Interviewer: The binder, a nanobody, covers a mostly helical face of a DUF1844 domain-containing protein from Actinomycetota.

The target reads: MDPKDIDLKAAFGADSPDSGTPDGPDPAEDIDPAQAEAMAQELSEARARLLEAPVADVVVNHAIGLYELAAIHLTASEPDFDQTRLAVDALKALVENLPGRLGEGEEMLGQALSSLQIAFVQRLAEVDGT

The starting nanobody, numbered sequentially rather than by an antibody scheme, reads: QVQLVESGGGLVQAGASLRLSCAASGSISSVRVLEVGWYRQAPGKQRELVAAIEEIGGFKNYADSVKGRFTISRDRAKNMVYLQMNSLKPEDTAVYYCNFMYLDEGLLRQSWGQGTQVTVSS

The predicted pose of the binder on its target:
């Protein structure tokens, strides 16, 4: 099972944490039964796909998200080192607290973490003028 | 799958230069590359990072032992990664491996080349 095929929003519903107020009409008032059925079927199918994926592969995919988030903040024209550090620390915690549990992803995530840590130190020195 | 072939190794004298090349083929145009790099393994030692490029930022990371002497570069149009090795020392003797780390349809994967021998005689 390819983790890319997993739609977590569909599997867990449309009310994922979005801190904004919904702009649309009240769903109970505007959704006809056929639309509600189609949405329920899509949710059921998405949940079935998640059950087929090894959890380790899904965890590795989320960890790559943290890697990318750190890299984005580090490479901004004005880097945000506090945000970078948080993302790096999250990736580190994930990798170091799951030894032997991420399969082939463990080594690759370790390489990614090391690369980020080196880049962080180098970028910080460049910005500080040292 | 991404396939990697290294070339450019050989036997040289201390102080000489070599340029290693890594050609990527296969599904390289359909994957999202995260990091490319060169690693080396000397007899009786663990494989160690020599140089890498993080694709998102373009940052180049080097092992302390090669900093200032080695330069990694990438030609994305030709799917090539290079390692320019200057001022070679006997301590640089190792098998050098190319590595790509990438997402293939959401799955984290990596590919290694077969390795190319670099031998630096004193």
């Amino acid at each position: 099972m390819d983790p890319k095929d997993i739609d977590l929003k569909a599997a867990f519903g449309a009310d994922s944490p979005d801190s904004g107020t919904p702009d649309g009409p009240d769903p109970a008032e505007d959704i006809d039964p056929a639309q509600a059925e189609a949405m329920a079927q899509e949710l059921s199918e998405a949940r079935a796909r998640l059950l087929e994926a090894p959890v380790a592969d899904v965890v590795v995919n989320h960890a790559i998200g943290l890697y990318e988030l750190a890299a984005i903040h580090l490479t901004a024209s004005e880097p945000d080192f506090d945000q970078t550090r948080l993302a790096v620390d999250a990736l580190k915690a994930l990798v170091e607290n799951l030894p032997g549990r991420l399969g082939e992803g463990e080594e690759m995530l370790g390489q990614a973490l090391s690369s980020l840590q080196i880049a962080f130190v180098q970028r910080l020195a460049e910005v500080d003028g040292t | 799958q991404v396939q990697l072939v290294e070339s450019g190794g050989g036997l040289v004298q201390a102080g000489a230069s070599l340029r290693l090349s890594c050609a990527a083929s296969g599904s390289i145009s359909s994957v999202r590359v995260l990091e490319v790099g060169w690693y080396r393994q000397a007899p009786g030692k663990q494989r160690e990072l020599v140089a890498a490029i993080e694709e998102i930022g373009g940052f180049k990371n080097y092992a302390d032992s090669v900093k200032g002497r080695f330069t990694i570069s990438r030609d994305r149009a030709k799917n090539m990664v290079y390692l320019q090795m200057n001022s070679l020392k006997p301590e640089d003797t190792a098998v050098y491996y190319c590595n790509f780390m990438y997402l293939d349809e959401g799955l984290l994967r990596q590919s290694w080349g077969q390795g190319t021998q670099v031998t630096v005689s004193s």

How should we read the outcomes?

Designer: Every structure and binding effect here is predicted, and none is an experimental finding. Each mutant is compared with the incumbent, the best design so far.

Interviewer: First comes Gln110Tyr, in CDR3. The glutamine hydrogen-bonds to target Glu107 and Gln111 and rests against Met108.

Designer: It comes out far behind in the prediction, with no reliable binding pose. The bulky ring may not fit where the flexible amide does.

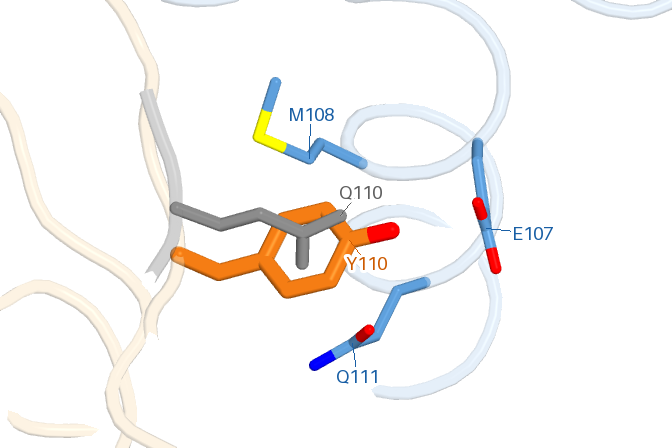
Gln110Tyr near target Glu107, Met108 and Gln111, with the old side chain gray, the new one orange and target residues blue. Here and below, any dashes link polar atoms that lie close in one sampled model; the description keeps to bonds found in a majority of the models.

Interviewer: What about Leu108Ile? This CDR3 leucine nestles among target Val60, Ile64, Met108 and Leu109.

Designer: The swap is expected to hurt badly, and the pose becomes uncertain. Isoleucine is equally greasy but branches nearer the backbone, so shape may matter.

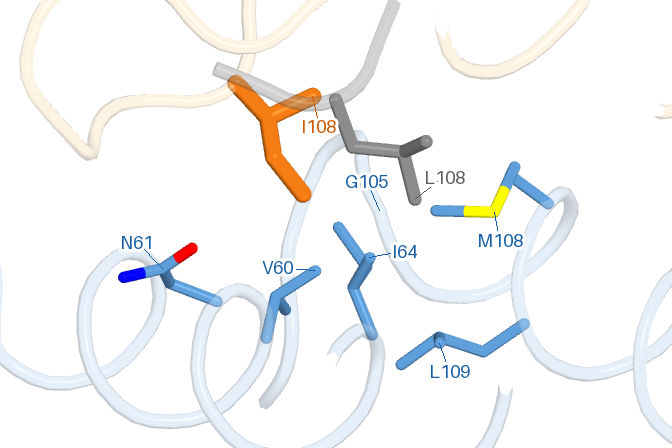
Leu108Ile among target Val60, Ile64, Met108 and Leu109.

Interviewer: Next is Glu35Thr+Glu105Met. In CDR1, Glu35 hydrogen-bonds to target Ser115, while CDR3's Glu105 grazes target Asp2 and Lys4.

Designer: The pair comes out behind in the prediction. Thr35 only brushes target Tyr67, and Met105 finds no lasting contact. Binder Glu54 gains hydrogen bonds to target Tyr67 and Ser115, apparently without compensating.

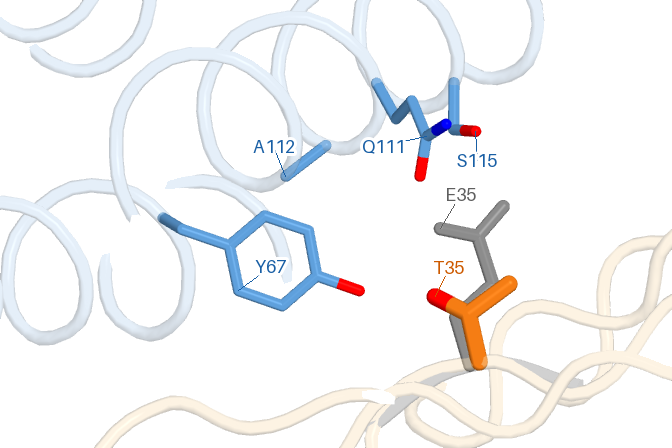
Glu35Thr near target Tyr67 and Ser115.

Interviewer: And Asn99Leu+Leu108Val? Asn99, in CDR3, skims target Gln111, and Leu108 fills that hydrophobic patch.

Designer: A large predicted setback, with no convincing pose. Valine may underfill the patch, though either swap could be responsible.

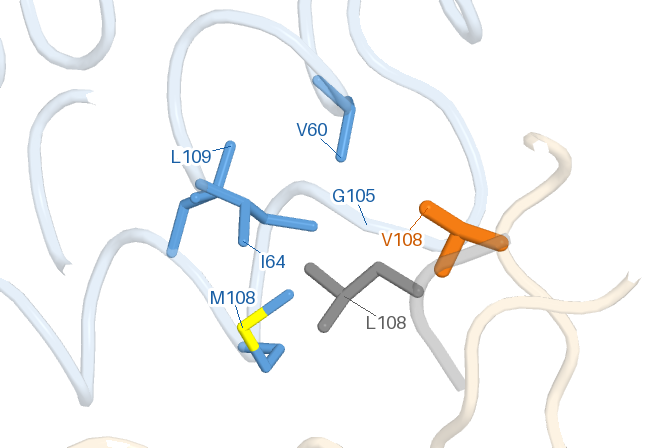
Leu108Val near target Val60, Ile64, Met108 and Leu109.

Interviewer: In Leu103Thr+Leu108Lys, both CDR3 leucines that touch target Ile64 turn polar.

Designer: This is expected to hurt severely, and no trustworthy pose emerges. Burying lysine's charge is probably costly, and threonine offers less nonpolar surface.

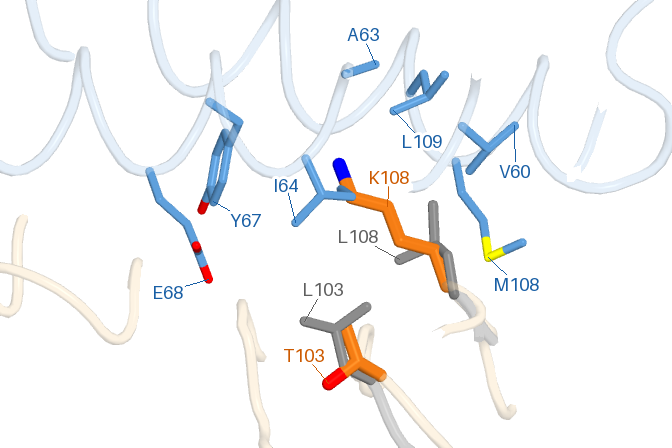
Leu103Thr+Leu108Lys laid onto the earlier design's pose, near target Val60, Ile64 and Met108.

Interviewer: How about Met101Leu+Glu105Arg? CDR3's Met101 lies against target Met108 and Ala112, and Glu105 skirts Asp2 and Lys4.

Designer: The prediction is about level. Leu101 keeps only target Met108, while binder Tyr39 and Asn99 gain hydrogen bonds to target Gln111. Arg105 stays peripheral, which may explain why the charge reversal is tolerated.

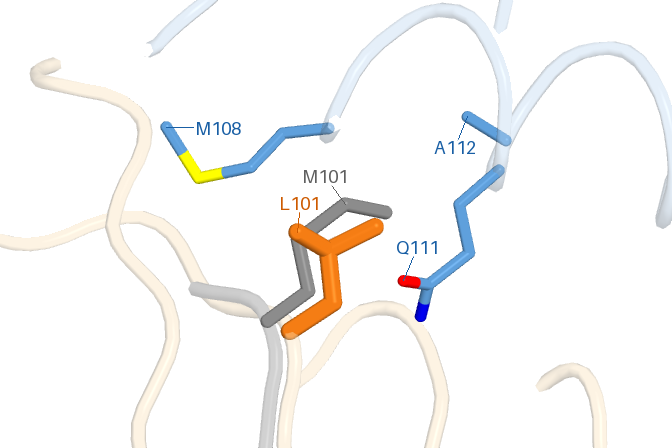
Met101Leu near target Met108, Gln111 and Ala112.

Interviewer: Now Glu54Asp+Leu108Ile. Glu54, in CDR2, lightly touches target Tyr67, Ser115, Leu116 and Ala119, and Leu108 occupies its usual patch.

Designer: It roughly ties in the prediction. Asp54 hydrogen-bonds to target Tyr67, and Ile108 holds target Val60, Ile64 and Met108, though not Leu109. Binder Phe59 shifts from target Arg123 toward Ser115 and Leu116. So isoleucine can fit, although the contacts don't establish why it needs this companion swap.

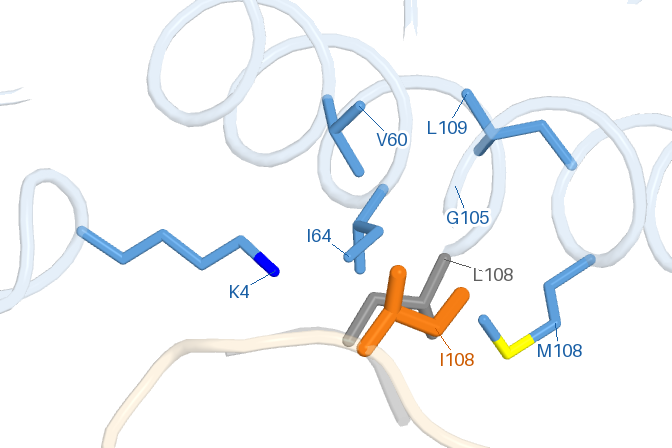
Leu108Ile near target Val60, Ile64, Met108 and Leu109.

Interviewer: What of Glu35Ser+Phe59Thr? Glu35 bonds to target Ser115, and CDR2's Phe59 leans on target Thr75, Ala119 and Arg123.

Designer: Little change is expected. Ser35 has no stable contact and Thr59 merely brushes target Thr75 and Ala119. Binder Glu54 again bonds to target Tyr67 and Ser115, perhaps offsetting the losses.

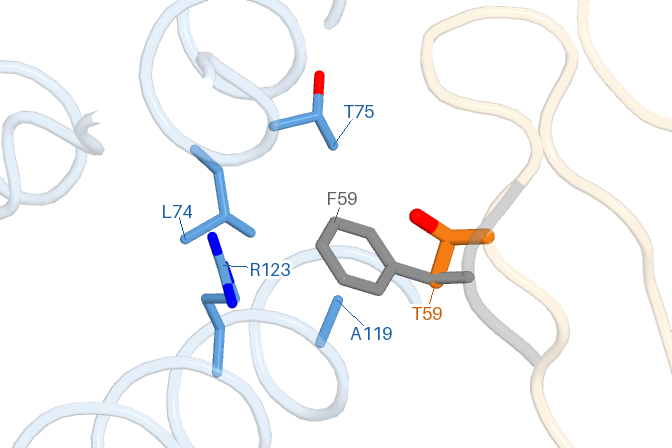
Phe59Thr near target Thr75, Ala119 and Arg123.

Interviewer: Then Lys60Thr+Gly106Pro. Lys60, in CDR2, hardly meets target Gln122, while the backbone of CDR3's Gly106 hydrogen-bonds to target Asn61.

Designer: It comes out far ahead in the prediction and becomes the incumbent. Thr60 makes a backbone hydrogen bond with target Gln122, and Pro106 keeps glycine's bond. Binder Leu34 adds packing against target Glu68, and Glu35 bonds to target Gln111, though the binder's own Asn61 loses its bond to target Ser115. Proline may stiffen the loop usefully, but the swaps share the credit.

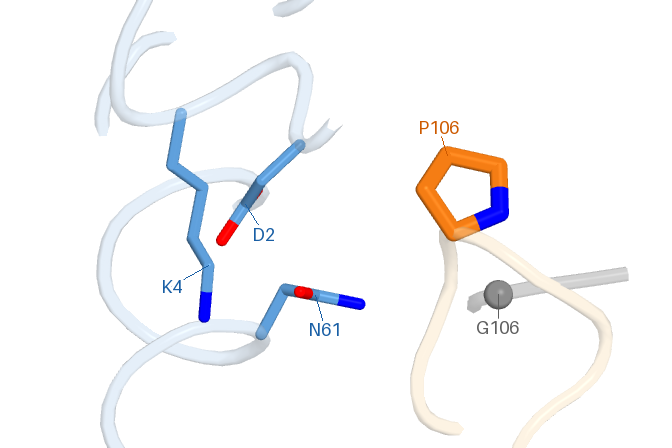
Gly106Pro near target Asp2, Lys4 and Asn61.

Interviewer: Pro106His then replaces that proline, whose backbone bonds to target Asn61.

Designer: That is expected to hurt. Histidine keeps the bond, but binder Leu34 loses its backbone bond to target Tyr67 and its packing with Glu68, and binder Phe59 leaves target Leu74. Hydrogen bonds gained by binder Glu54 and Asn61 seem insufficient. Proline may help by setting the loop's shape.

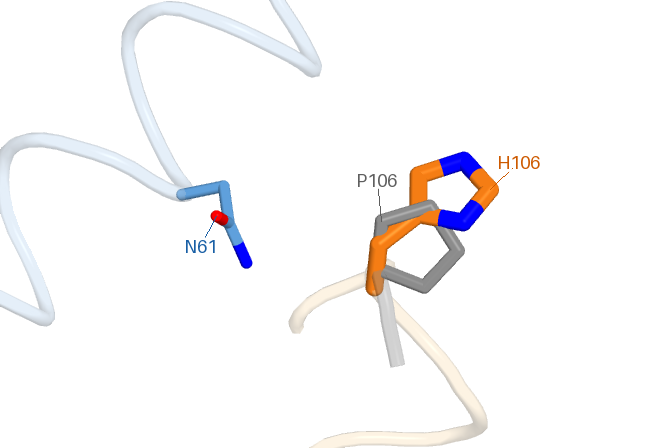
Pro106His beside target Asn61.

Interviewer: And Leu34Gln+Leu107Phe? CDR1's Leu34 contacts target Ile64, Tyr67 and Glu68, with a backbone bond to Tyr67. CDR3's Leu107 rests on target Asp57.

Designer: The mutant falls behind in the prediction. Gln34 adds a hydrogen bond to target Glu68 but gives up Ile64, while Phe107 still meets target Asp57. The lost hydrophobic contact is a plausible cause, though neither swap is isolated.

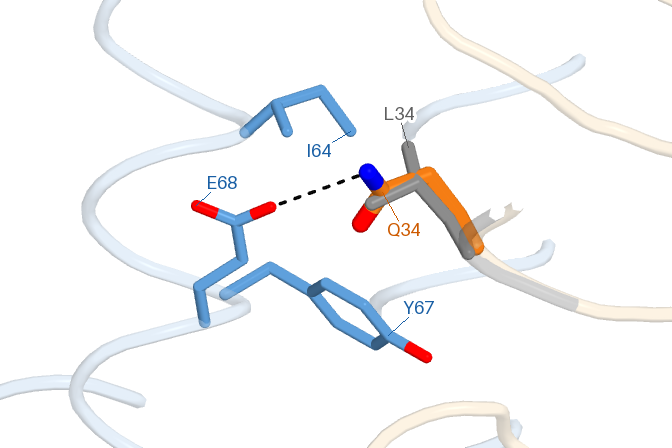
Leu34Gln near target Ile64, Tyr67 and Glu68.

Interviewer: Next, Leu108Val+Arg109Phe. Leu108 sits in the hydrophobic patch, and its CDR3 neighbor Arg109 grazes target Met108.

Designer: It lands far behind in the prediction, without a dependable pose. Both mutants carrying Val108 fare this way, suggesting valine is too small, but each has a second swap.

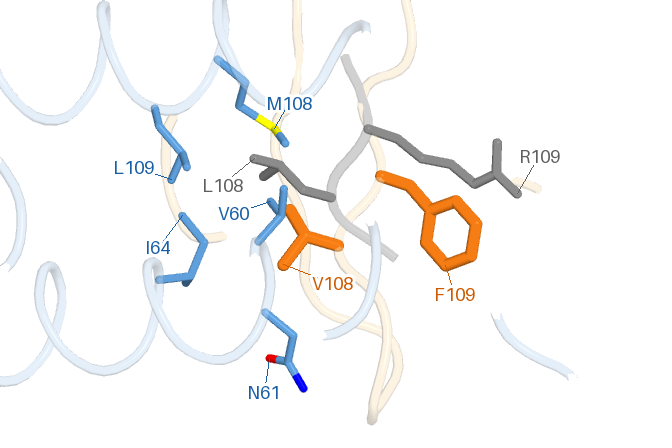
Leu108Val+Arg109Phe near target Val60, Ile64, Met108 and Leu109.

Interviewer: What about Leu34Asp+Glu35Ser? Leu34 touches target Ile64, Tyr67 and Glu68, and Glu35 now bonds to target Gln111 and Ser115.

Designer: The pair is expected to hurt greatly, leaving no credible pose. Ser35 is tolerated in an earlier mutant, so suspicion falls on aspartate, which would put negative charge beside target Glu68 and Ile64.

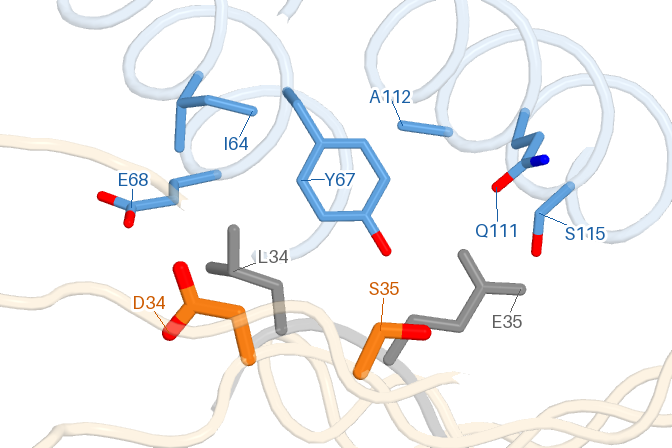
Leu34Asp+Glu35Ser near target Ile64, Tyr67, Glu68, Gln111 and Ser115.

Interviewer: Now Glu54Met. In the incumbent, this glutamate only brushes target Tyr67 and Ala71.

Designer: It is expected to help, and becomes the new incumbent. Met54 settles against target Tyr67, Ser115 and Leu116, and binder Glu35 gains a hydrogen bond to target Tyr67. A flexible, nonpolar chain probably fills this space without the cost of burying a charge.

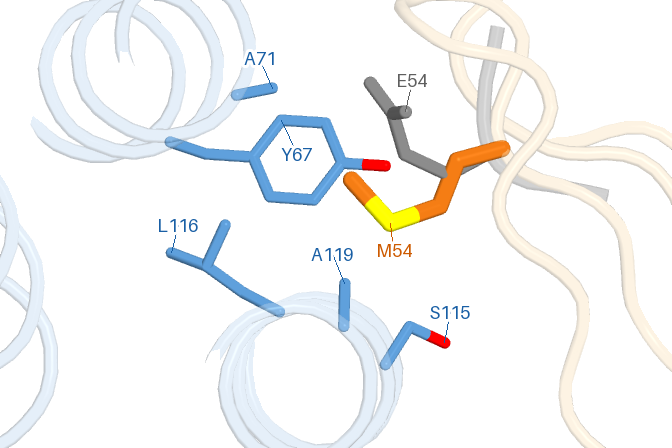
Glu54Met near target Tyr67, Ser115 and Leu116.

Interviewer: And Met101Gln, where the methionine contacts target Met108 and Ala112?

Designer: The prediction hardly moves, so the incumbent stays. Gln101 keeps only target Met108, and binder Glu35 loses its bond to target Tyr67. As with leucine here, the Ala112 contact seems dispensable.

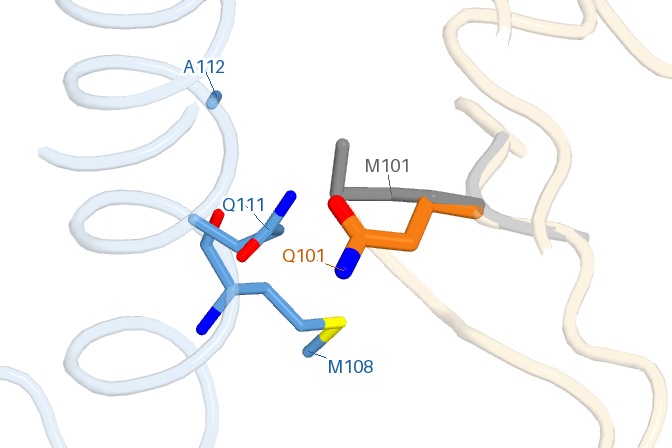
Met101Gln near target Met108, Gln111 and Ala112.

Interviewer: Which design is best overall?

Designer: Lys60Thr+Gly106Pro+Glu54Met, which comes out far ahead of the start in the prediction, with a confidently modelled interface.

Its sequence is: QVQLVESGGGLVQAGASLRLSCAASGSISSVRVLEVGWYRQAPGKQRELVAAIMEIGGFTNYADSVKGRFTISRDRAKNMVYLQMNSLKPEDTAVYYCNFMYLDEPLLRQSWGQGTQVTVSS

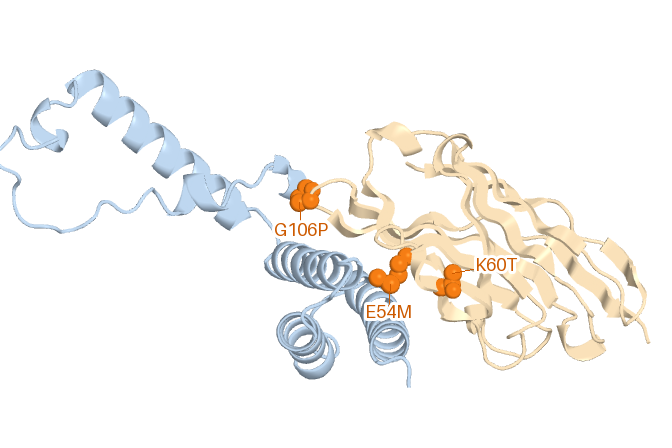
The whole final complex, with the target pale blue, the binder pale orange and changed side chains as orange spheres.

Interviewer: So what does this target want from a binder?

Designer: The predictions favor nonpolar side chains against its helices: Leu108 in the patch of target Val60, Ile64, Met108 and Leu109, Leu34 against target Ile64, and Met54 against target Tyr67 and Leu116. They also favor proline at binder position 106, paired with Thr60, and glutamine over tyrosine at 110.

Binder Arg32 keeps a salt bridge to target Glu68, and Ile56 packs against target Ala71 and Ile72, though neither is varied. Binder positions 101 and 105 look more forgiving, as does the pair 35 and 59 in the starting design.

Avoid small or charged replacements at binder 108, treat even isoleucine there cautiously, and keep polar residues, especially acids, away from binder 34, bearing in mind that much of this evidence comes from paired swaps.